Student: The target is a peptidase C51 domain-containing protein from Chromatiaceae, possibly just one domain of it. Where does the 63-residue minibinder sit on it?

Target sequence: MGLKWQCVEFARRWLVERRGLDFASVATAADIWDEVQVYRDLEDGREWLVTSHPNGSPLPPKPGDLFVYGRGYRGTGHVAVVVEVAKDRGWLAIAEQNFDNRPWPGTYARRLPLVRHTGVSGVGWWVLDAYLIGWKRAVDPGLAE

Starting binder: NEDIELEGKEQNLSESDLTLLRKLYVEIFNEIQAQFPGKLTAYELNRASTIIARREWRAIKAQ

Folding the sequences together gives this model.
């Protein structure tokens, strides 16, 4: 069973502590992509819609997004949290719990190239990390104007 | 699974399709290299360029 649950638990704790949001249990991190369609606001019980943005999306990643990785990553996938996007959008940073023989120490940031490409369908944003499916984003129902 | 695995492995690609894919690959490779001068490995450049080129090729074919 290993350390696969550490990445999901880290992402959950980040959302709970920094945004007051939680999501339902999943069997593996990769399942977040298809199965997590709402977050629950822990203060008032409202559900926030969670939108999915495949890698290459016209909407670039933002701090607070979850990066979800497919099952090519160790059979279970992986999940990380976007914590910073450079002002020039040349890179972004993610926080994650990677089991690489490290205890649960708090945030652990890694920088990734963020590529902009304009094609026939417009601008697309590509994050260069293996097995990345895309990013999940909560839509605040109070800000839906 | 939403991995960027190109479905063209089993497709019959015409000579014009291959020409377009090669052109897209070169253009995108140069674009990425210009965005990240000296910052990416050859593997990262080749993989990113291939994935993005095939996605763009599919978008063009769907027009």

Tutor: Its second and third helices and the loop between them lie against target strand residues P113 to H117 and W126, and neighboring loop residues such as G90, V120 and L128. All structures and binding outcomes here are computed, not measured.

Student: What does the binder edit E44→Q do?

Tutor: E44, in helix 3, has no consistent contact with the target. Predicted affinity increases, and the edit is kept. Q44 only grazes target P113 and L128, so contacts explain little; removing a charge near these nonpolar residues may help.

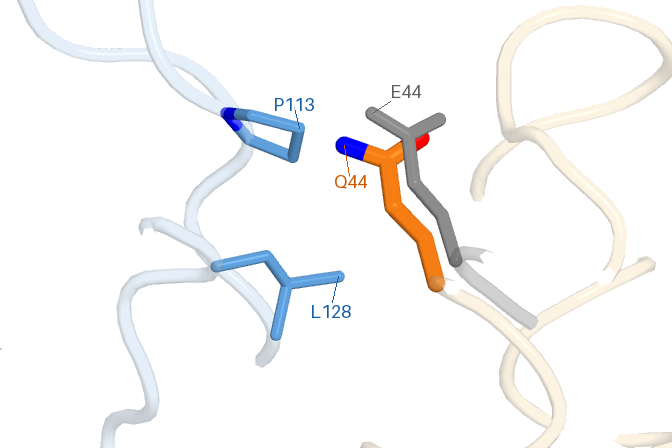
E44→Q near target P113 and L128, with the old side chain gray, the new one orange and target residues blue. Only one of the repeated predictions is pictured each time, with dashes for its possible hydrogen bonds; the text goes by what most predictions agree on, which may be fewer bonds.

Student: How about I28→E/R55→Y/A59→S?

Tutor: In helix 2, I28 rests against target H117. In helix 3, R55 lies on target W126, and A59 brushes target V120 and S121. The variant is a far poorer predicted binder and is dropped. It has no reliable pose to interpret. Replacing the hydrophobic contact at H117 with a charge could be costly, but the trial cannot single out any edit.

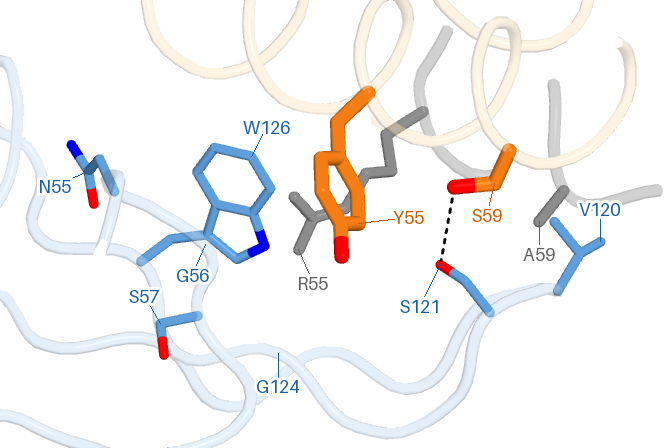
R55→Y and A59→S, with target G56, V120, S121 and W126.

Student: And F36→Q?

Tutor: F36, in the binder's loop, sits against target G90, P113 and V115. Predicted affinity increases greatly, making this the best design so far. Q36 still touches G90 and hydrogen-bonds to the target backbone at G90 and L114. Its amide probably satisfies backbone groups that a phenyl ring can only cover.

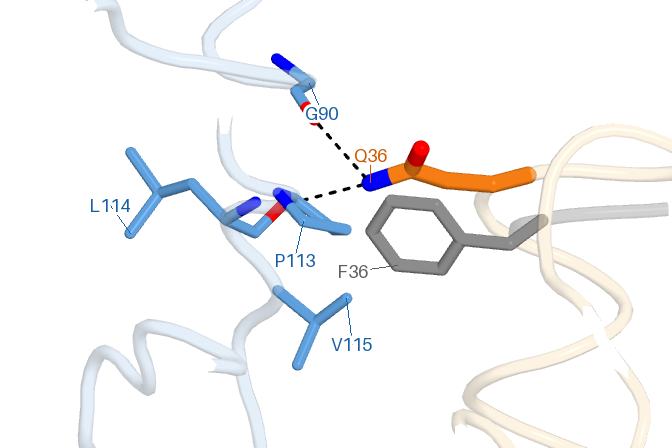
F36→Q among target G90, P113, L114 and V115.

Student: What happens with E27→K/F29→R/I51→Q?

Tutor: E27 and F29, in helix 2, make no lasting target contact, while I51, in helix 3, leans on target W126. The combination outperforms the best design so far in silico, and all three edits carry forward. K27 and R29 stay off the target, and Q51 still meets W126. The contacts don't explain the gain, and no one edit can take the credit.

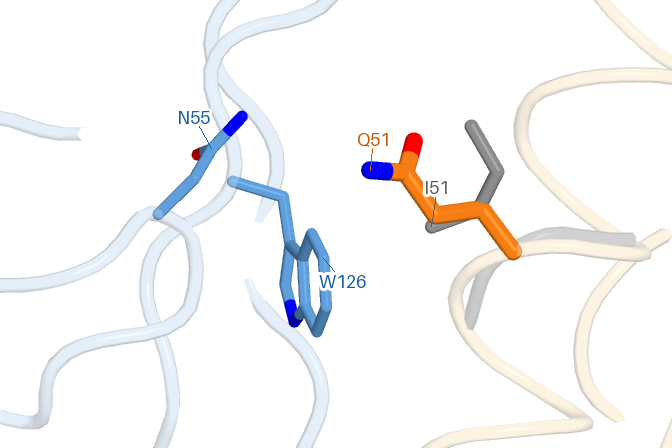
I51→Q beside target N55 and W126.

Student: What about G8→A?

Tutor: G8 lies in helix 1, away from the interface. The edit is predicted to be harmless but brings no gain, so glycine stays. Alanine doesn't reach the target either. Binder E31 loses its hydrogen bond to target H117, which suggests that bond is dispensable.

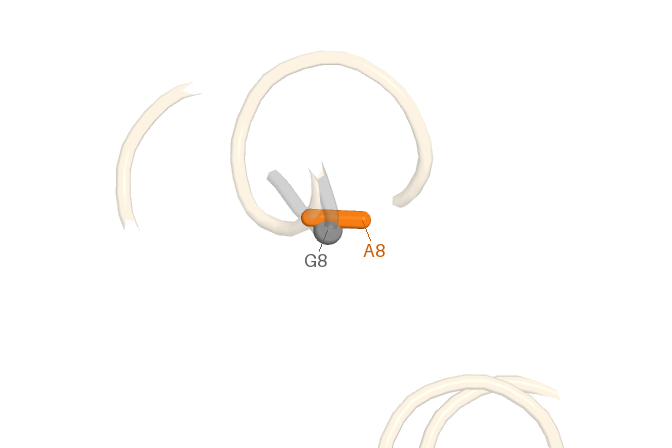
G8→A, with no target residue near enough to draw.

Student: How does Q51→L fare?

Tutor: Q51 lies against target W126. With leucine, predicted affinity decreases sharply, so Q51 remains. L51 only skims the ring, binder Q63 loses contact with target V120, and the E31 bond goes, though binder Q36 gains contact with target G90. Since isoleucine and glutamine both sit against W126, shape may matter more here than hydrophobicity.

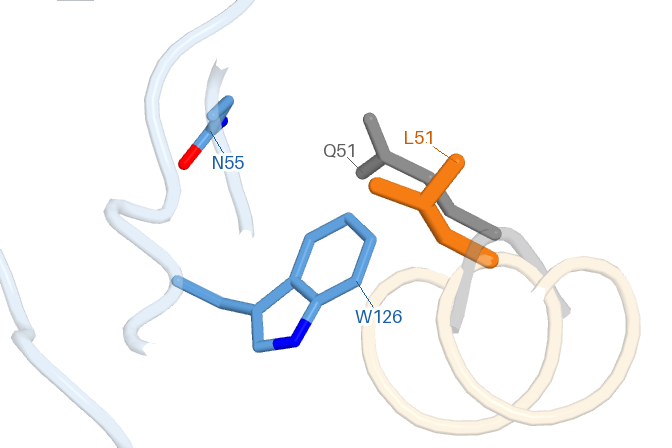
Q51→L beside target N55 and W126.

Student: What comes of Q35→D?

Tutor: Q35, in helix 2, touches target V115 and hydrogen-bonds to the backbone of target R116. The variant is far inferior by the score and is set aside. D35 forms a salt bridge with R116, and binder L40 reaches V115, but Q36 loses its backbone bonds and Q63 leaves V120. The shorter, charged side chain may draw the binder out of its earlier alignment.

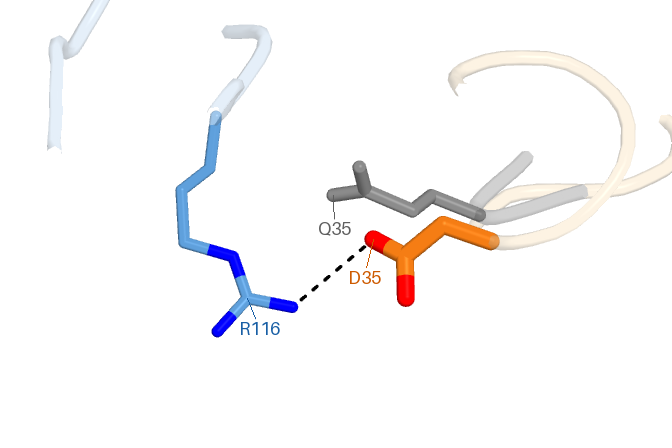
Q35→D near target R116, with the old binder laid onto the new pose.

Student: And Q36→M?

Tutor: Q36 bonds to the target backbone at G90 and L114 and rests on P113 and V115. Methionine underperforms badly in silico, so glutamine stays. M36 fits against G90, P113 and V115, but cannot replace the amide's hydrogen bonds. As with phenylalanine, nonpolar contact alone seems a poor substitute.

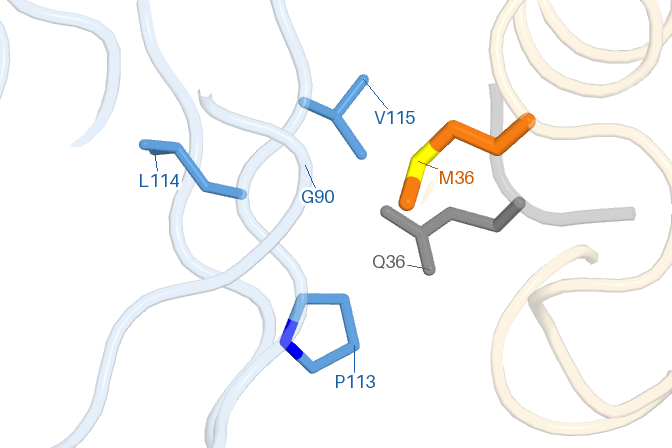
Q36→M among target G90, P113, L114 and V115.

Student: What if the edits are Q35→M/Q36→M/R47→K?

Tutor: Both glutamines bond to the target backbone, while R47, in helix 3, has no stable contact in the best design so far. This set is predicted to be very harmful and is discarded. M35 just brushes target R116, M36 touches target G90 and V115, and K47 stays clear. Binder E56 gains contacts with target H117, V120 and S121, but losing the glutamines' bonds probably outweighs them. Q36→M alone already carries a large penalty.

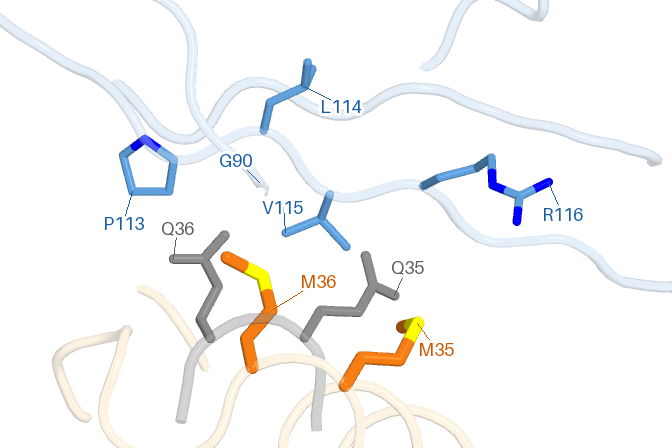
Q35→M and Q36→M, with target G90 and P113 through R116.

Student: What does R55→Q change?

Tutor: R55 contacts target G56 and W126. Predicted affinity is essentially unchanged, and arginine is retained. Q55 keeps the W126 contact without G56, so neither the positive charge nor the G56 contact appears essential.

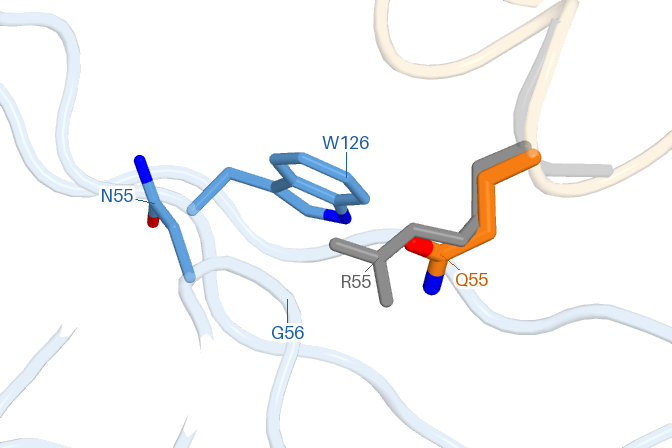
R55→Q near target N55, G56 and W126.

Student: How about Q35→E?

Tutor: This swaps the amide that meets target V115 and the R116 backbone for a similarly sized carboxylate. The result is a much poorer predicted binder, and it isn't kept. E35 hardly reaches R116. As with aspartate, L40 gains V115, while Q36's backbone bonds and Q63's contact disappear. Both acids disturb the neighboring glutamine, which points to charge more than length.

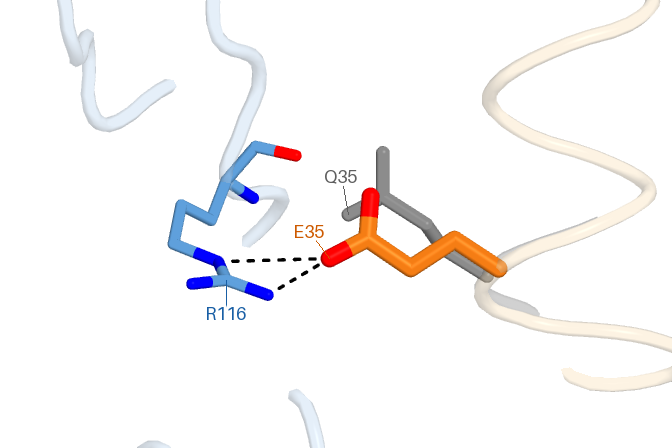
Q35→E near target R116, with the old binder laid onto the new pose.

Student: And Q35→M by itself?

Tutor: Again the starting point is Q35 against target V115 and bonded to R116. Predicted affinity decreases, though less than with the acids, and Q35 stays. M35 only grazes those residues and makes no backbone bond. Binder E56 and A59 gain contacts around target V120, and the E31 bond is lost. Q36 keeps its bonds, which may explain the smaller penalty.

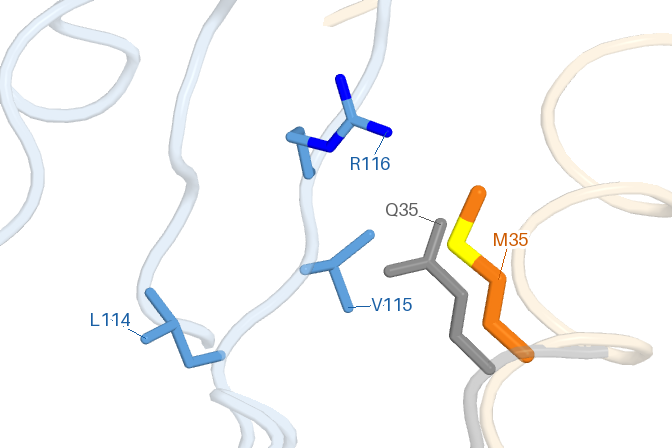
Q35→M alongside target L114, V115 and R116.

Student: What happens with E56→H?

Tutor: Binder E56, in helix 3, lies against target G119 and hydrogen-bonds to the backbone of V120. Histidine is far inferior by the score and is not adopted. H56 keeps G119 and both touches and hydrogen-bonds to target H117, but the V120 bond is gone, as is Q63's contact there. A carboxylate, well suited to accepting a bond from a backbone NH, probably holds this loop better.

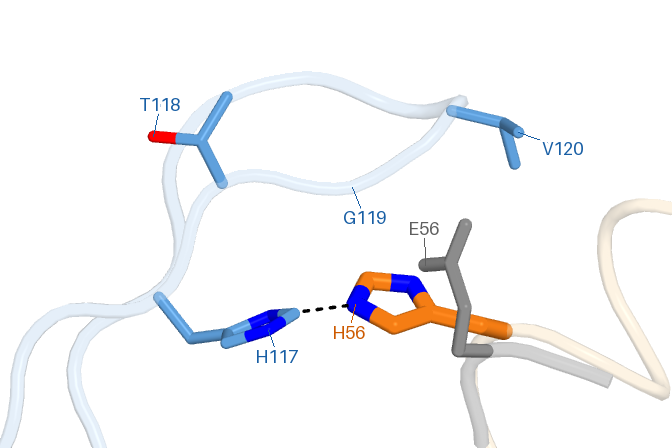
E56→H beside target H117, T118, G119 and V120.

Student: What about Q36→E?

Tutor: Q36 links to the target backbone at G90 and L114 while touching P113 and V115. Predicted affinity decreases steeply, and the edit is rejected. E36 holds no persistent target contact. Glutamate has nearly glutamine's shape, but it cannot donate hydrogen bonds to backbone carbonyls, and its charge is probably costly to bury.

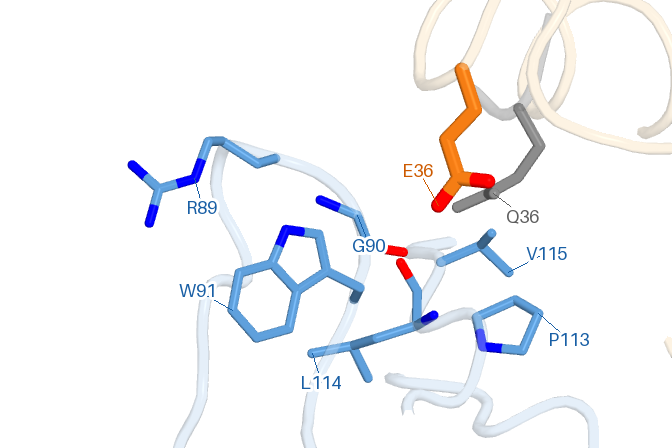
Q36→E with target G90, P113, L114 and V115.

Student: How does I52→A turn out?

Tutor: I52, in helix 3, nestles against target H117 and W126. Alanine underperforms by a wide margin in silico, so isoleucine remains. A52 keeps W126 but loses H117. Binder Q44 gains contact and a backbone hydrogen bond with target L128, and E56 settles against V120, apparently without making up for the hydrophobic bulk that spans the rings.

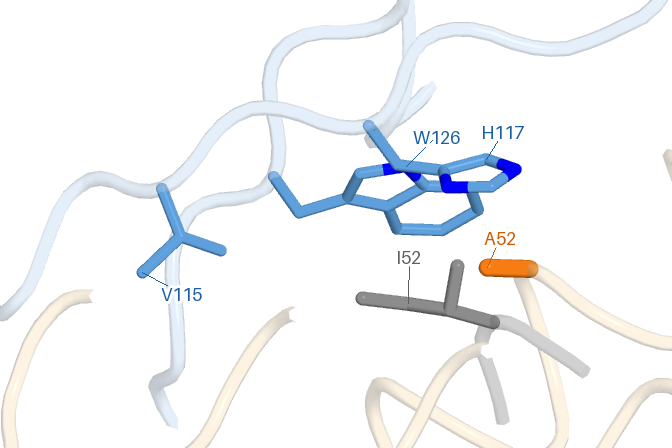
I52→A near target V115, H117 and W126.

Student: And E56→M?

Tutor: E56 supplies the contact with target G119 and the bond to the V120 backbone. Methionine is predicted to be highly harmful and is not carried forward. No dependable pose emerges, so its contacts are unknown. Loss of that backbone bond is a plausible cause, consistent with the histidine trial.

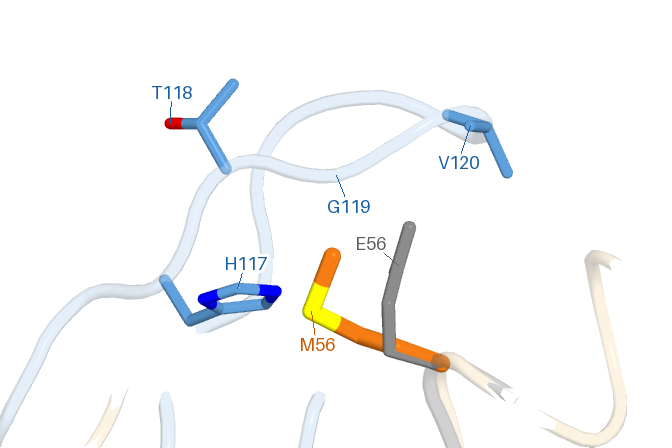
E56→M near target H117 through V120, with the variant laid onto the earlier design's pose.

Student: Which design is best overall?

Tutor: The one carrying E27→K/F29→R/F36→Q/E44→Q/I51→Q. It is a far better predicted binder than the start, with a confidently modelled interface.

Its sequence: NEDIELEGKEQNLSESDLTLLRKLYVKIRNEIQAQQPGKLTAYQLNRASTQIARREWRAIKAQ

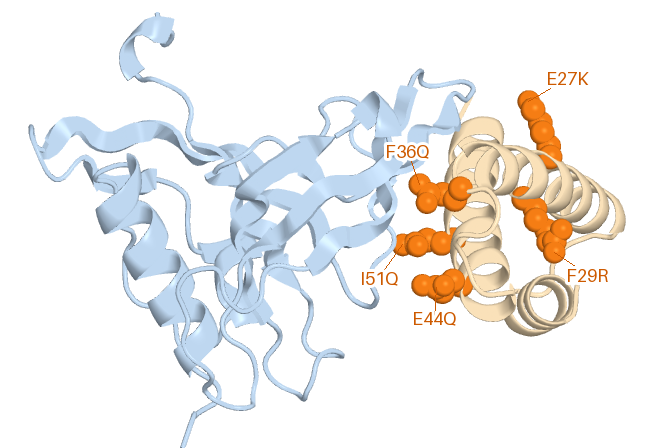
The final complex, with the target pale blue, the binder pale orange and side chains that differ from the start as orange spheres.

Student: So what does this target want from a binder?

Tutor: The predictions favor side chains that hydrogen-bond to its exposed backbone: glutamine at binder position 36 for target G90 and L114, glutamine at 35 for R116, and glutamate at 56 for V120. They also favor a bulky hydrophobic residue at 52, spanning target H117 and W126. Beside W126, glutamine is preferred to leucine at 51, while 55 accepts arginine or glutamine. At 44, glutamine is preferred to glutamate. Binder I28, L40, A48 and I60 add nonpolar contacts, though none is tested alone.

The predictions argue against acids or methionine at 35 and 36, phenylalanine at 36, alanine at 52, and histidine or methionine at 56. They favor keeping the backbone bonds at 35, 36 and 56 over trading them for a salt bridge or extra contact elsewhere.